The target was an antibiotic biosynthesis monooxygenase from Novosphingobium colocasiae, shown here in a stretch that may be one domain of the protein: MIVVAGQFRFPAENLELARAAMAAVIAGSRAEEGCLRYAFSQDVQDPCVFHVSEVWTDRPAFDAHMTQPHFADWRASAGSLGLHDRDATIYEAEAVQTL
The binder was an antibody Fv, a VH paired with a VL, and its starting sequence was: VH: EVQLQESGPSLVKPSQTLSLTCSVTGDSIKSHEWSWIRKFPGNKLEYMGYIKYNGWKYYHPSLKSRISITRDTSKNQYYLQLNSVTTEDTATYYCARLASAYWGQGTSVTVSS VL: DIVLTQSPATLSVTPGDSVSLSCRASQSVGSALHWYQQKSHESPRLLIKYASYSLSGIPSRFSGSGSGTDFTLSINSVETEDFGMYFCQQGSGDTSTFGGGTKLEIK

Modelled complex:
Amino acid sequence: MIVVAGQFRFPAENLELARAAMAAVIAGSRAEEGCLRYAFSQDVQDPCVFHVSEVWTDRPAFDAHMTQPHFADWRASAGSLGLHDRDATIYEAEAVQTL
Amino acid sequence: EVQLQESGPSLVKPSQTLSLTCSVTGDSIKSHEWSWIRKFPGNKLEYMGYIKYNGWKYYHPSLKSRISITRDTSKNQYYLQLNSVTTEDTATYYCARLASAYWGQGTSVTVSS
Amino acid sequence: DIVLTQSPATLSVTPGDSVSLSCRASQSVGSALHWYQQKSHESPRLLIKYASYSLSGIPSRFSGSGSGTDFTLSINSVETEDFGMYFCQQGSGDTSTFGGGTKLEIK
């Protein structure tokens, strides 16, 4: 499995538009074959910080995600809305236990 | 090894509900995406819908008023119900995990008076 | 719905020939395009996933290429066991769709 974990920020003045852009890429990504989890979560202590959680069945599924029109739209919107301080890591992992 | 097996009636009368079961072994249906596909006479494949790992469902628009896909995670099974069938619903029905290429053997269903 | 158009509908060849099967999508699917083989009375068999990734146990004579809207399945030196139906399938969104198929038959 491929796991993506990390965070990014948006400027406070752009949060409303950023929420709309995030909702759109989340909806498109969750509909992809091979997507097991896709979420952006707002930090409870800093409303400008969003945590990333993604799980993909394998590397080809993750690579295909990056070729989708909804992902390209997200990159363009995120750039114009001032996404910064992106810190995310891609892991190759296996599930150890389901709780 | 992941295995899928369809079960259900081979003959259904028009206007009745077609009910099929897919039994899954070698994996949990709480993971991945689990689909129903049918093959019509004439070798046409139709994607009917799915149920995802998180319980999210999709139904093909042409079937949306008649179709239901459900699961029982305790039995590791998922189900197809197709209401108000007609002779045009005569097909071979497959359950599948498409992203990982596991398919059942298929079950032939005839809708006839 | 994303429509997948496969061509040709039928391809008649002699064993040993090399062939290409086409799948065109009505809108971009990125690399989320898969190729299946189906022989009479069998379940579909996945040959190539995500445009170009071969599954374990698939003969090396099968290969896939393309992205966006235009995709090709290539078979180098067709063998008698290769005759049957070939379908493309896209998984780029909440509607998965299949192409109409290409029948590969002996000339």
């Amino acid at each position: 499995m491929i796991v993506v974990a990390g965070q990014f920020r948006f400027p406070a003045e752009n949060l409303e538009l950023a929420r709309a852009a995030m909702a759109a890429v989340i909806a498109g990504s969750r509909a992809e074959e091979g997507c097991l989890r896709y979420a952006f979560s707002q930090d409870v202590q800093d409303p400008c910080v969003f945590h990333v959680s993604e799980v993909w069945t394998d590397r080809p599924a993750f690579d295909a995600h990056m070729t989708q029109p909804h992902f390209a739209d997200w990159r363009a919107s995120a750039g114009s809305l001032g996404l910064h301080d992106r810190d995310a890591t891609i892991y190759e992992a296996e599930a150890v236990q389901t709780l | 090894e992941v295995q899928l097996q369809e079960s259900g009636p081979s003959l259904v009368k028009p206007s009745q509900t077609l009910s099929l079961t897919c039994s899954v072994t070698g994996d949990s249906i709480k993971s991945h995406e689990w689909s129903w596909i049918r093959k019509f006479p004439g070798n046409k494949l139709e994607y009917m819908g799915y149920i995802k790992y998180n319980g999210w469902k999709y139904y093909h628009p042409s079937l949306k008023s008649r179709i239901s896909i459900t699961r029982d995670t305790s039995k590791n099974q998922y189900y197809l119900q197709l209401n108000s069938v007609t002779t045009e619903d005569t097909a071979t029905y497959y359950c599948a995990r498409l992203a990982s290429a596991y398919w059942g053997q298929g079950t032939s269903v005839t809708v006839s008076s | 719905d994303i429509v997948l158009t496969q061509s040709p509908a039928t391809l008649s060849v002699t064993p040993g020939d090399s062939v290409s099967l086409s799948c065109r999508a009505s809108q971009s699917v990125g690399s989320a395009l898969h190729w299946y083989q189906q022989k009479s009375h069998e379940s579909p068999r996945l040959l190539i996933k995500y445009a170009s990734y071969s599954l374990s146990g698939i003969p090396s004579r099968f290969s896939g290429s393309g992205s966006g809207t235009d995709f090709t399945l290539s078979i180098n030196s067709v063998e008698t066991e290769d005759f049957g139906m070939y379908f493309c399938q896209q998984g780029s969104g909440d509607t998965s769709t299949f192409g109409g198929g290409t029948k590969l038959e002996i000339k």

Residues are numbered sequentially along each chain. Structures and outcomes alike came from a structure prediction model, and no experiment has tested them.

The modelled site was mixed. Acidic Glu32 and Glu33 lay in a loop, flanked by Arg30 and Ala31 on one side and by Gly34, Cys35, Leu36 and Arg37 on the other. Close by were Asp58 and a small nonpolar helical patch of Pro60, Ala61 and Ala64, with Thr67, Gln68 and Pro69 further along. The VH mostly covered the stretch from Arg30 to Arg37, while the VL covered the helical patch and also reached target Glu33. Each design below was compared with the current lead, which at first was the starting design.

The first design carried VL G93W. Gly93, in CDR-L3, made only slight contact with target Ala31. Predicted affinity class: strongly compromised, so the starting design stayed the lead. The model could not place the variant confidently, but a large aromatic ring probably fits poorly where glycine left little bulk.

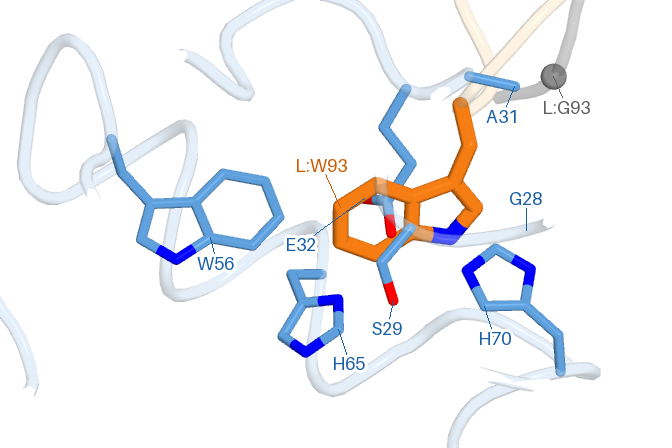
VL G93W laid onto the earlier design's pose, with the old side chain in gray, the new one in orange and target residues, including Ala31 and Glu32, in blue. Each close-up shows one of several predicted models, with close polar atoms joined by dashes; a bond that most other predictions lack is treated as absent in the text.

Next came VL G91V + VL S92E, also in CDR-L3. Gly91 paired backbone to backbone with target Glu33, and Ser92 lightly touched target Gln68. The two mutations were predicted to leave a much weaker binder, and the lead did not change. No reliable new contacts emerged. Added acid near target Glu33 may have hurt, though the mutations were not separated.

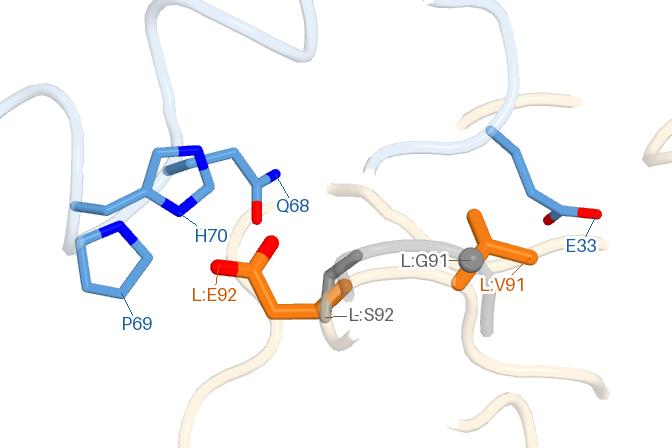
VL G91V and VL S92E laid onto the earlier design's pose, near target Glu33 and Gln68.

VH Y53A + VL G93S followed. Tyr53, in CDR-H2, packed on target Leu36 and Arg37, and its side chain hydrogen-bonded to their backbone; VL Gly93 grazed target Ala31. With both installed, the design was predicted to prove an inferior binder, and the lead stood. Its pose was uncertain, but alanine has neither the ring nor the hydroxyl of tyrosine, a likely part of the loss.

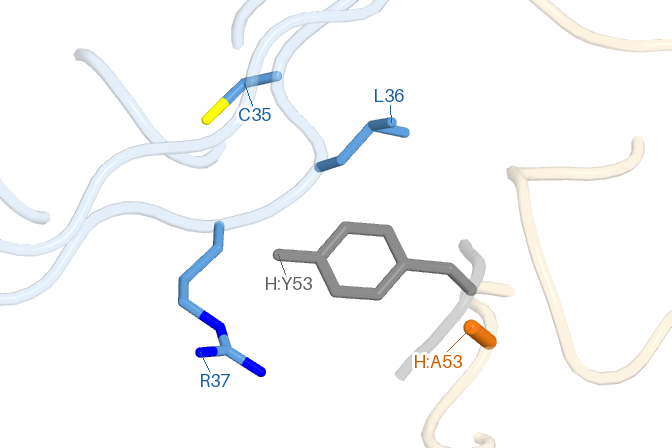
VH Y53A laid onto the earlier design's pose, beside target Cys35, Leu36 and Arg37.

The next design paired VH H32W with VL H34K. His32, in CDR-H1, brushed target Leu36 and Thr57, and His34, in CDR-L1, brushed target Glu33. Modelled target affinity versus the current lead: much lower. The lead was kept. The contacts do not explain so large a drop, since a lysine near target Glu33 should suit its charge, and the new arrangement was not predicted with confidence.

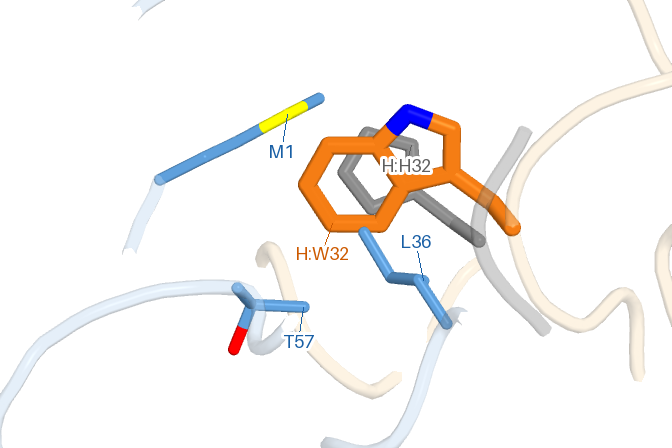
VH H32W near target Met1, Leu36 and Thr57.

VH Y53F + VL Y50R came next. VH Tyr53 held target Leu36 and Arg37 as before, and VL Tyr50, in CDR-L2, packed on target Pro60, Ala61 and Ala64. With these mutations the binder appeared, in the model, to grip the target much less tightly, so the lead was unchanged. The new side chains had no dependable placement. Arginine probably replaces aromatic packing on that nonpolar patch poorly, but the Y53F change could also have contributed.

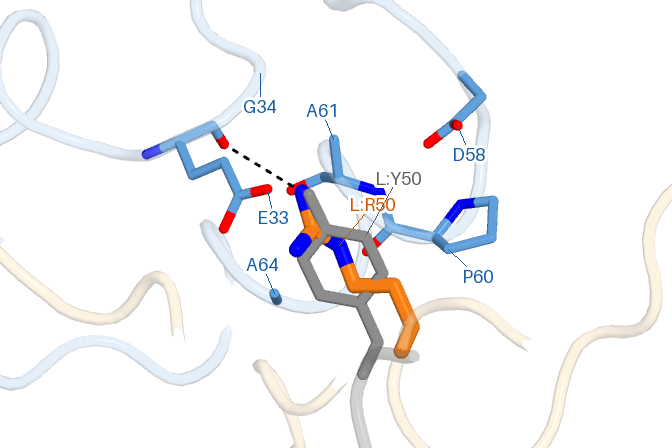
VL Y50R near target Pro60, Ala61 and Ala64, with Glu33 and Asp58 also drawn.

VL G30F + VL G93R put larger side chains at two glycines. Gly30, in CDR-L1, lightly met target Thr67 and Gln68, and Gly93 lay by target Ala31. Predicted affinity class: strongly compromised, with the lead retained. No trustworthy pose was available, though crowding at one or both sites is a plausible cause.

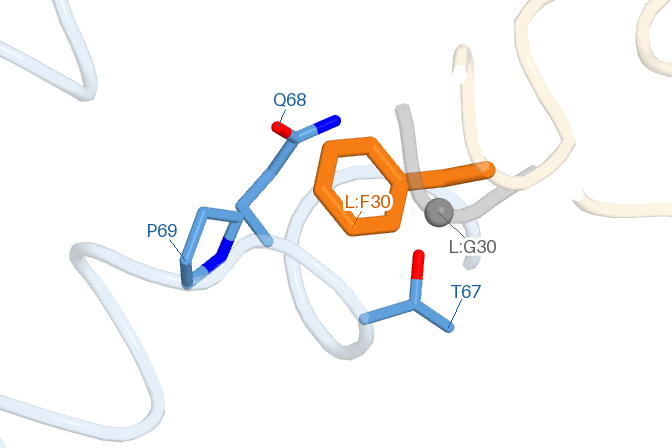
VL G30F near target Thr67, Gln68 and Pro69.

VL S28I + VL Y53T changed CDR-L1 and CDR-L2. Ser28 had slight contact with target Pro69, while VL Tyr53 packed on target Pro60. The pair was predicted to leave a far weaker binder, and the lead carried on. The model gave no firm new contacts. Threonine lacks the aromatic ring that had covered the proline, which may account for some of the loss.

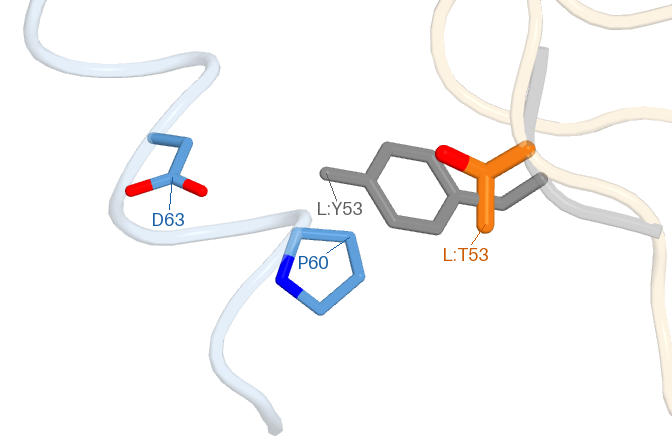
VL Y53T laid onto the earlier design's pose, by target Pro60 and Asp63.

VH E33I + VH W56Y was next. Glu33, in CDR-H1, packed against target Glu33 with like charges close together, and Trp56, in CDR-H2, packed on target Arg30. With both installed, the design was predicted to prove an equivalent binder, so it did not replace the lead. Ile33 still packed on target Glu33, Tyr56 had no steady contact, and the backbone pairing of VL Gly91 with target Glu33 was lost. Relief of the charge clash may have offset the lost contacts.

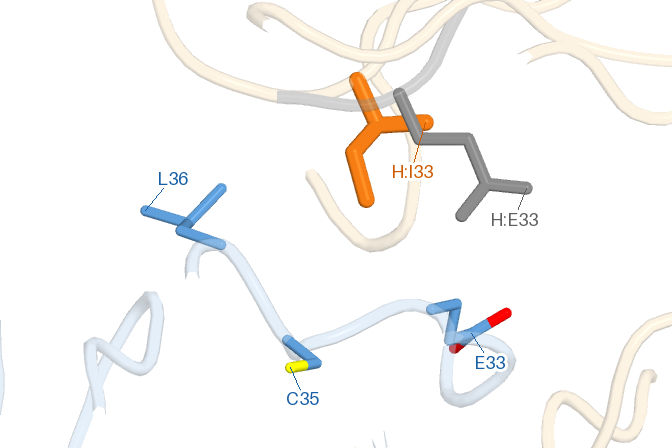
VH E33I near target Glu33, Cys35 and Leu36.

VH K52T + VL S28Y followed. Lys52, in CDR-H2, used its side chain to hydrogen-bond to the backbone of target Arg30 and Glu32; VL Ser28 lay lightly against target Pro69. Modelled target affinity versus the current lead: much lower. The lead remained in place. Its new contacts could not be read reliably, but threonine is shorter than lysine and uncharged, so it may not replace those bonds.

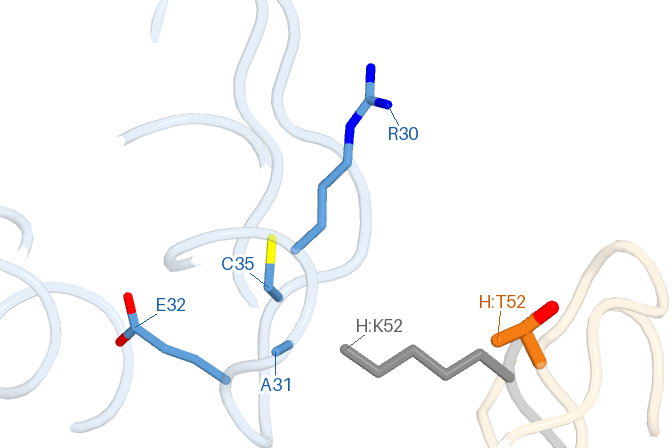
VH K52T laid onto the earlier design's pose, near target Arg30, Ala31, Glu32 and Cys35.

VH A99S + VL S96Y changed the two CDR3 loops. Ala99 made slight contact with target Glu33, and Ser96 had no steady contact. With these mutations the binder appeared, in the model, to bind the target more tightly, and this design became the current lead. The backbone of Ser99 hydrogen-bonded to target Glu33. The side chain of Tyr96 hydrogen-bonded to the backbone of target Ala31 and Glu33 and packed on Glu32 and Glu33, while VL Tyr50 gained a bond to the backbone of Glu33. Tyrosine offers both a ring and a hydroxyl, which probably helped, but the mutations were not tested apart.

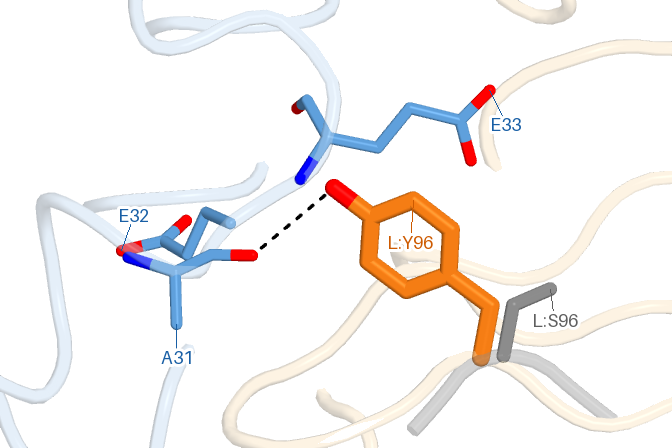
VL S96Y near target Ala31, Glu32 and Glu33.

On this new lead, VL Y50F + VL G91K was tried. Tyr50 now bonded to the backbone of target Glu33 as well as packing on Pro60, Ala61 and Ala64, and Gly91 paired with the Glu33 backbone. Predicted affinity class: strongly compromised, and the lead held. The pose was not dependable. Phenylalanine keeps the ring but lacks the hydroxyl needed for Tyr50's bond, a possible part of the loss.

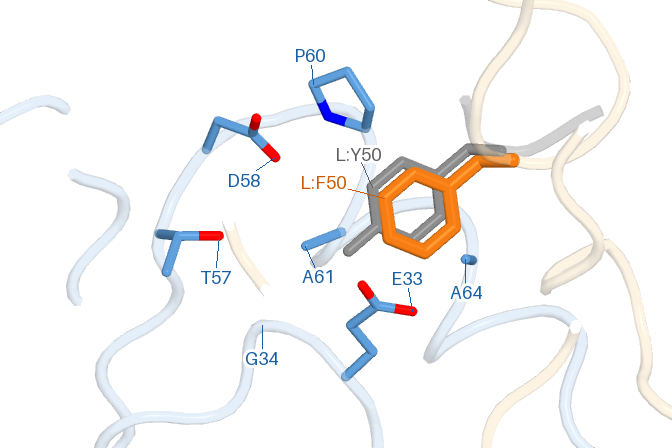
VL Y50F near target Glu33, Pro60, Ala61 and Ala64.

VH E33T + VL Y50R came next. VH Glu33 packed on target Glu33 and bonded to the backbone of Gly34, while VL Tyr50 kept the contacts just described. The two were predicted to leave a much weaker binder, with no change of lead. The model offered no confident arrangement. Loss of Tyr50's aromatic packing is again a reasonable suspect, but the role of Thr33 stays unknown.

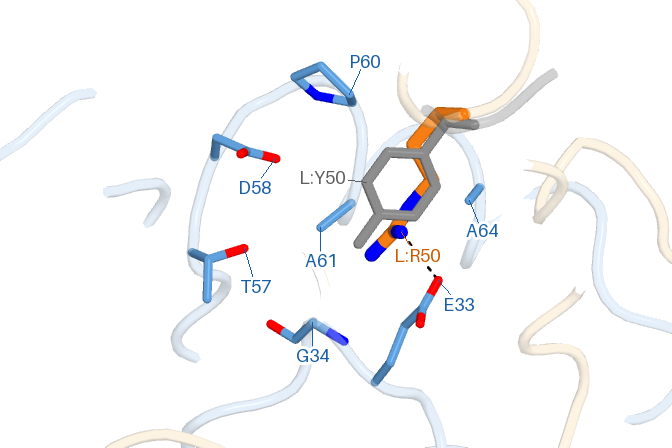
VL Y50R in the later design, near target Glu33, Pro60, Ala61 and Ala64.

VH Y53H + VL Y96D altered two tyrosines. VH Tyr53 packed on target Leu36 and Arg37 and bonded to the Leu36 backbone; VL Tyr96 held target Ala31, Glu32 and Glu33. With both installed, the design was predicted to prove a far inferior binder, so the lead stayed. New contacts were unresolved, but an aspartate beside two target glutamates probably adds repulsion.

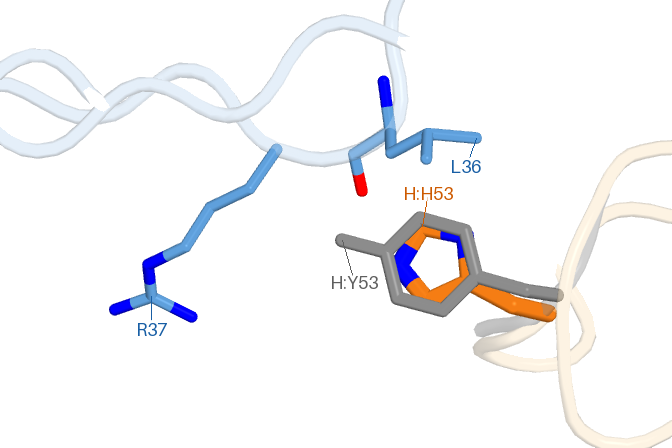
VH Y53H laid onto the earlier design's pose, near target Leu36 and Arg37.

VH Y53E + VH Y58D replaced two CDR-H2 tyrosines. Tyr53 made the contacts just described, and Tyr58 packed on target Ala31. Modelled target affinity versus the current lead: much lower. The lead was not replaced. The pose was unclear, though both acids lack the aromatic surface that had packed there.

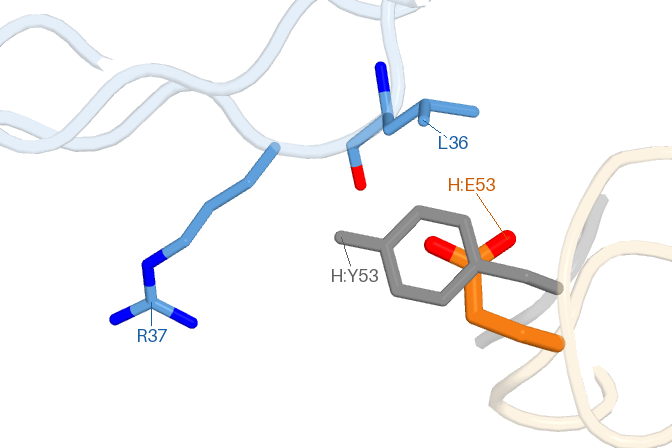
VH Y53E laid onto the earlier design's pose, near target Leu36 and Arg37.

VH K52Y + VL G91V followed. The side chain of Lys52 now bonded to the backbone of target Arg30, Glu32 and Cys35, and Gly91 still paired with the Glu33 backbone. With these mutations the binder appeared, in the model, to bind the target much less tightly, leaving the lead as it was. No clear replacement contacts could be assigned. Tyrosine lacks lysine's positive charge, which may matter beside the acidic loop.

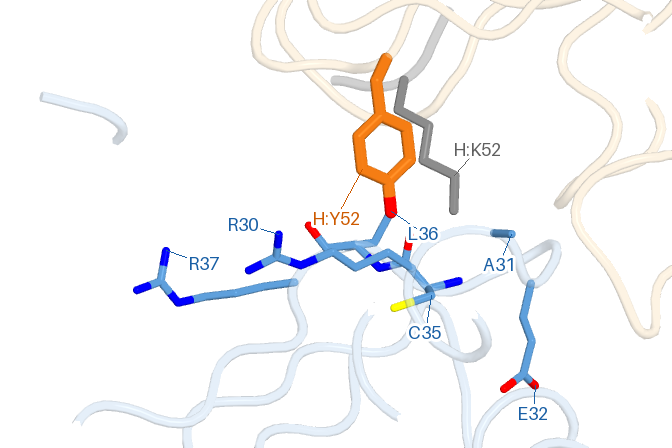
VH K52Y laid onto the earlier design's pose, near target Arg30, Glu32 and Cys35.

VH K52I + VH Y58F stayed within CDR-H2. Lys52 made the same three backbone bonds, and Tyr58 packed on target Ala31. Predicted affinity class: strongly compromised, and the lead was kept. Confidence in the pose was poor, but isoleucine's side chain cannot form hydrogen bonds, so Lys52's could not be kept.

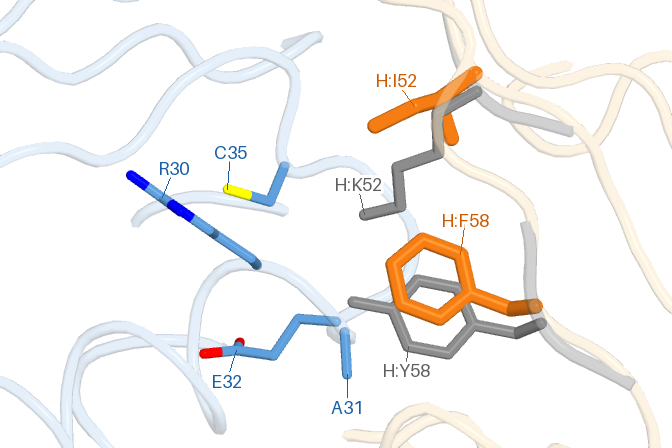
VH K52I and VH Y58F laid onto the earlier design's pose, near target Arg30, Ala31, Glu32 and Cys35.

VH K30R + VL S31T changed CDR-H1 and CDR-L1. Lys30 had no steady contact, while the backbone of VL Ser31 hydrogen-bonded to target Thr67. The pair was predicted to leave a stronger binder, and it became the current lead. Arg30 lightly touched target Thr98 and Leu99, and Thr31 kept the backbone bond to Thr67. These small changes explain the gain only in part, and neither mutation can claim it alone.

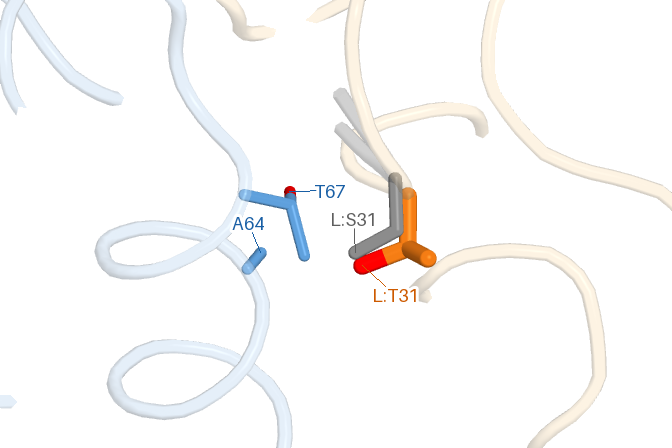
VL S31T near target Ala64 and Thr67.

VH E33K was tested by itself. In the current lead, Glu33 lightly touched target Glu32, Glu33 and Gly34. With it installed, the design was predicted to prove a superior binder, and it became the new lead. The side chain of Lys33 bonded to the backbone of target Glu32 and Cys35. VH Arg30 gained a bond to the backbone of Leu99, and VL Asp94 packed on Ala31, while VH Lys52 lost its three backbone bonds. Replacing a negative charge with a positive one beside acidic residues is the likely reason.

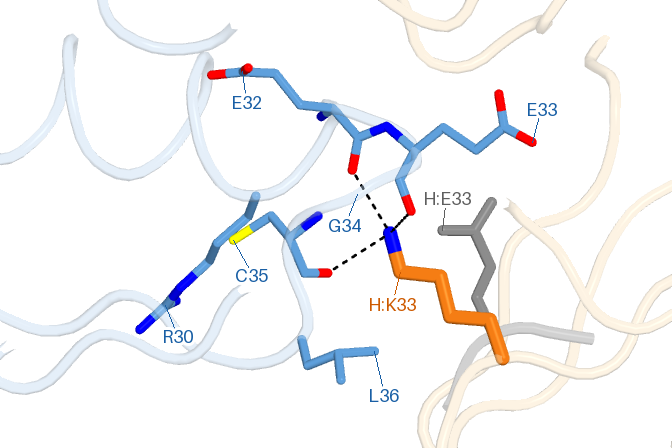
VH E33K near target Glu32, Glu33, Gly34 and Cys35.

That last lead was the best design overall, predicted to be a far stronger binder than the starting one. It carried VH K30R, E33K and A99S with VL S31T and S96Y: VH: EVQLQESGPSLVKPSQTLSLTCSVTGDSIRSHKWSWIRKFPGNKLEYMGYIKYNGWKYYHPSLKSRISITRDTSKNQYYLQLNSVTTEDTATYYCARLSSAYWGQGTSVTVSS VL: DIVLTQSPATLSVTPGDSVSLSCRASQSVGTALHWYQQKSHESPRLLIKYASYSLSGIPSRFSGSGSGTDFTLSINSVETEDFGMYFCQQGSGDTYTFGGGTKLEIK

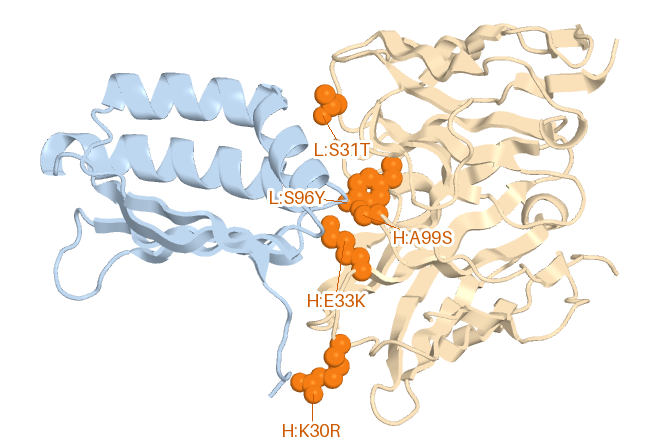
The whole final complex, with the target in pale blue, the binder in pale orange and the side chains that differ from the start as orange spheres.

For this target, the predictions favor a positive side chain at VH position 33, facing the acidic loop. Lysine there was tested alone, whereas isoleucine came out level and threonine far worse, each alongside another mutation. They also favor tyrosine at VL 96, where it held the stretch from Ala31 to Glu33, though its gain arrived together with VH Ser99. Aspartate at VL 96 was part of a design predicted to be much weaker.

Tyrosines at VH 53 and VL 50 look worth keeping, the first for Leu36 and Arg37, the second for the nonpolar helical patch. Every replacement tried at either position was in a weaker design, but always with a second mutation, so the evidence is suggestive. The same doubt applies to VL Tyr53 on Pro60 and to VH Lys52. Losing Lys52 always accompanied a large predicted drop, yet its own bonds disappeared once Lys33 was in place, so its role in the final design is less certain.

The VL glycines call for restraint. Tryptophan at 93 was predicted to be harmful by itself, and substitutions at 91 appeared only in much weaker pairs, so small residues are the safer choice there. Overall, the predictions favor positive charge and hydrogen-bonding side chains around Glu32 and Glu33, aromatic rings over Pro60, Ala61 and Ala64, and avoiding added acid near the glutamates or bulk in CDR-L3 where glycine sits close to the target.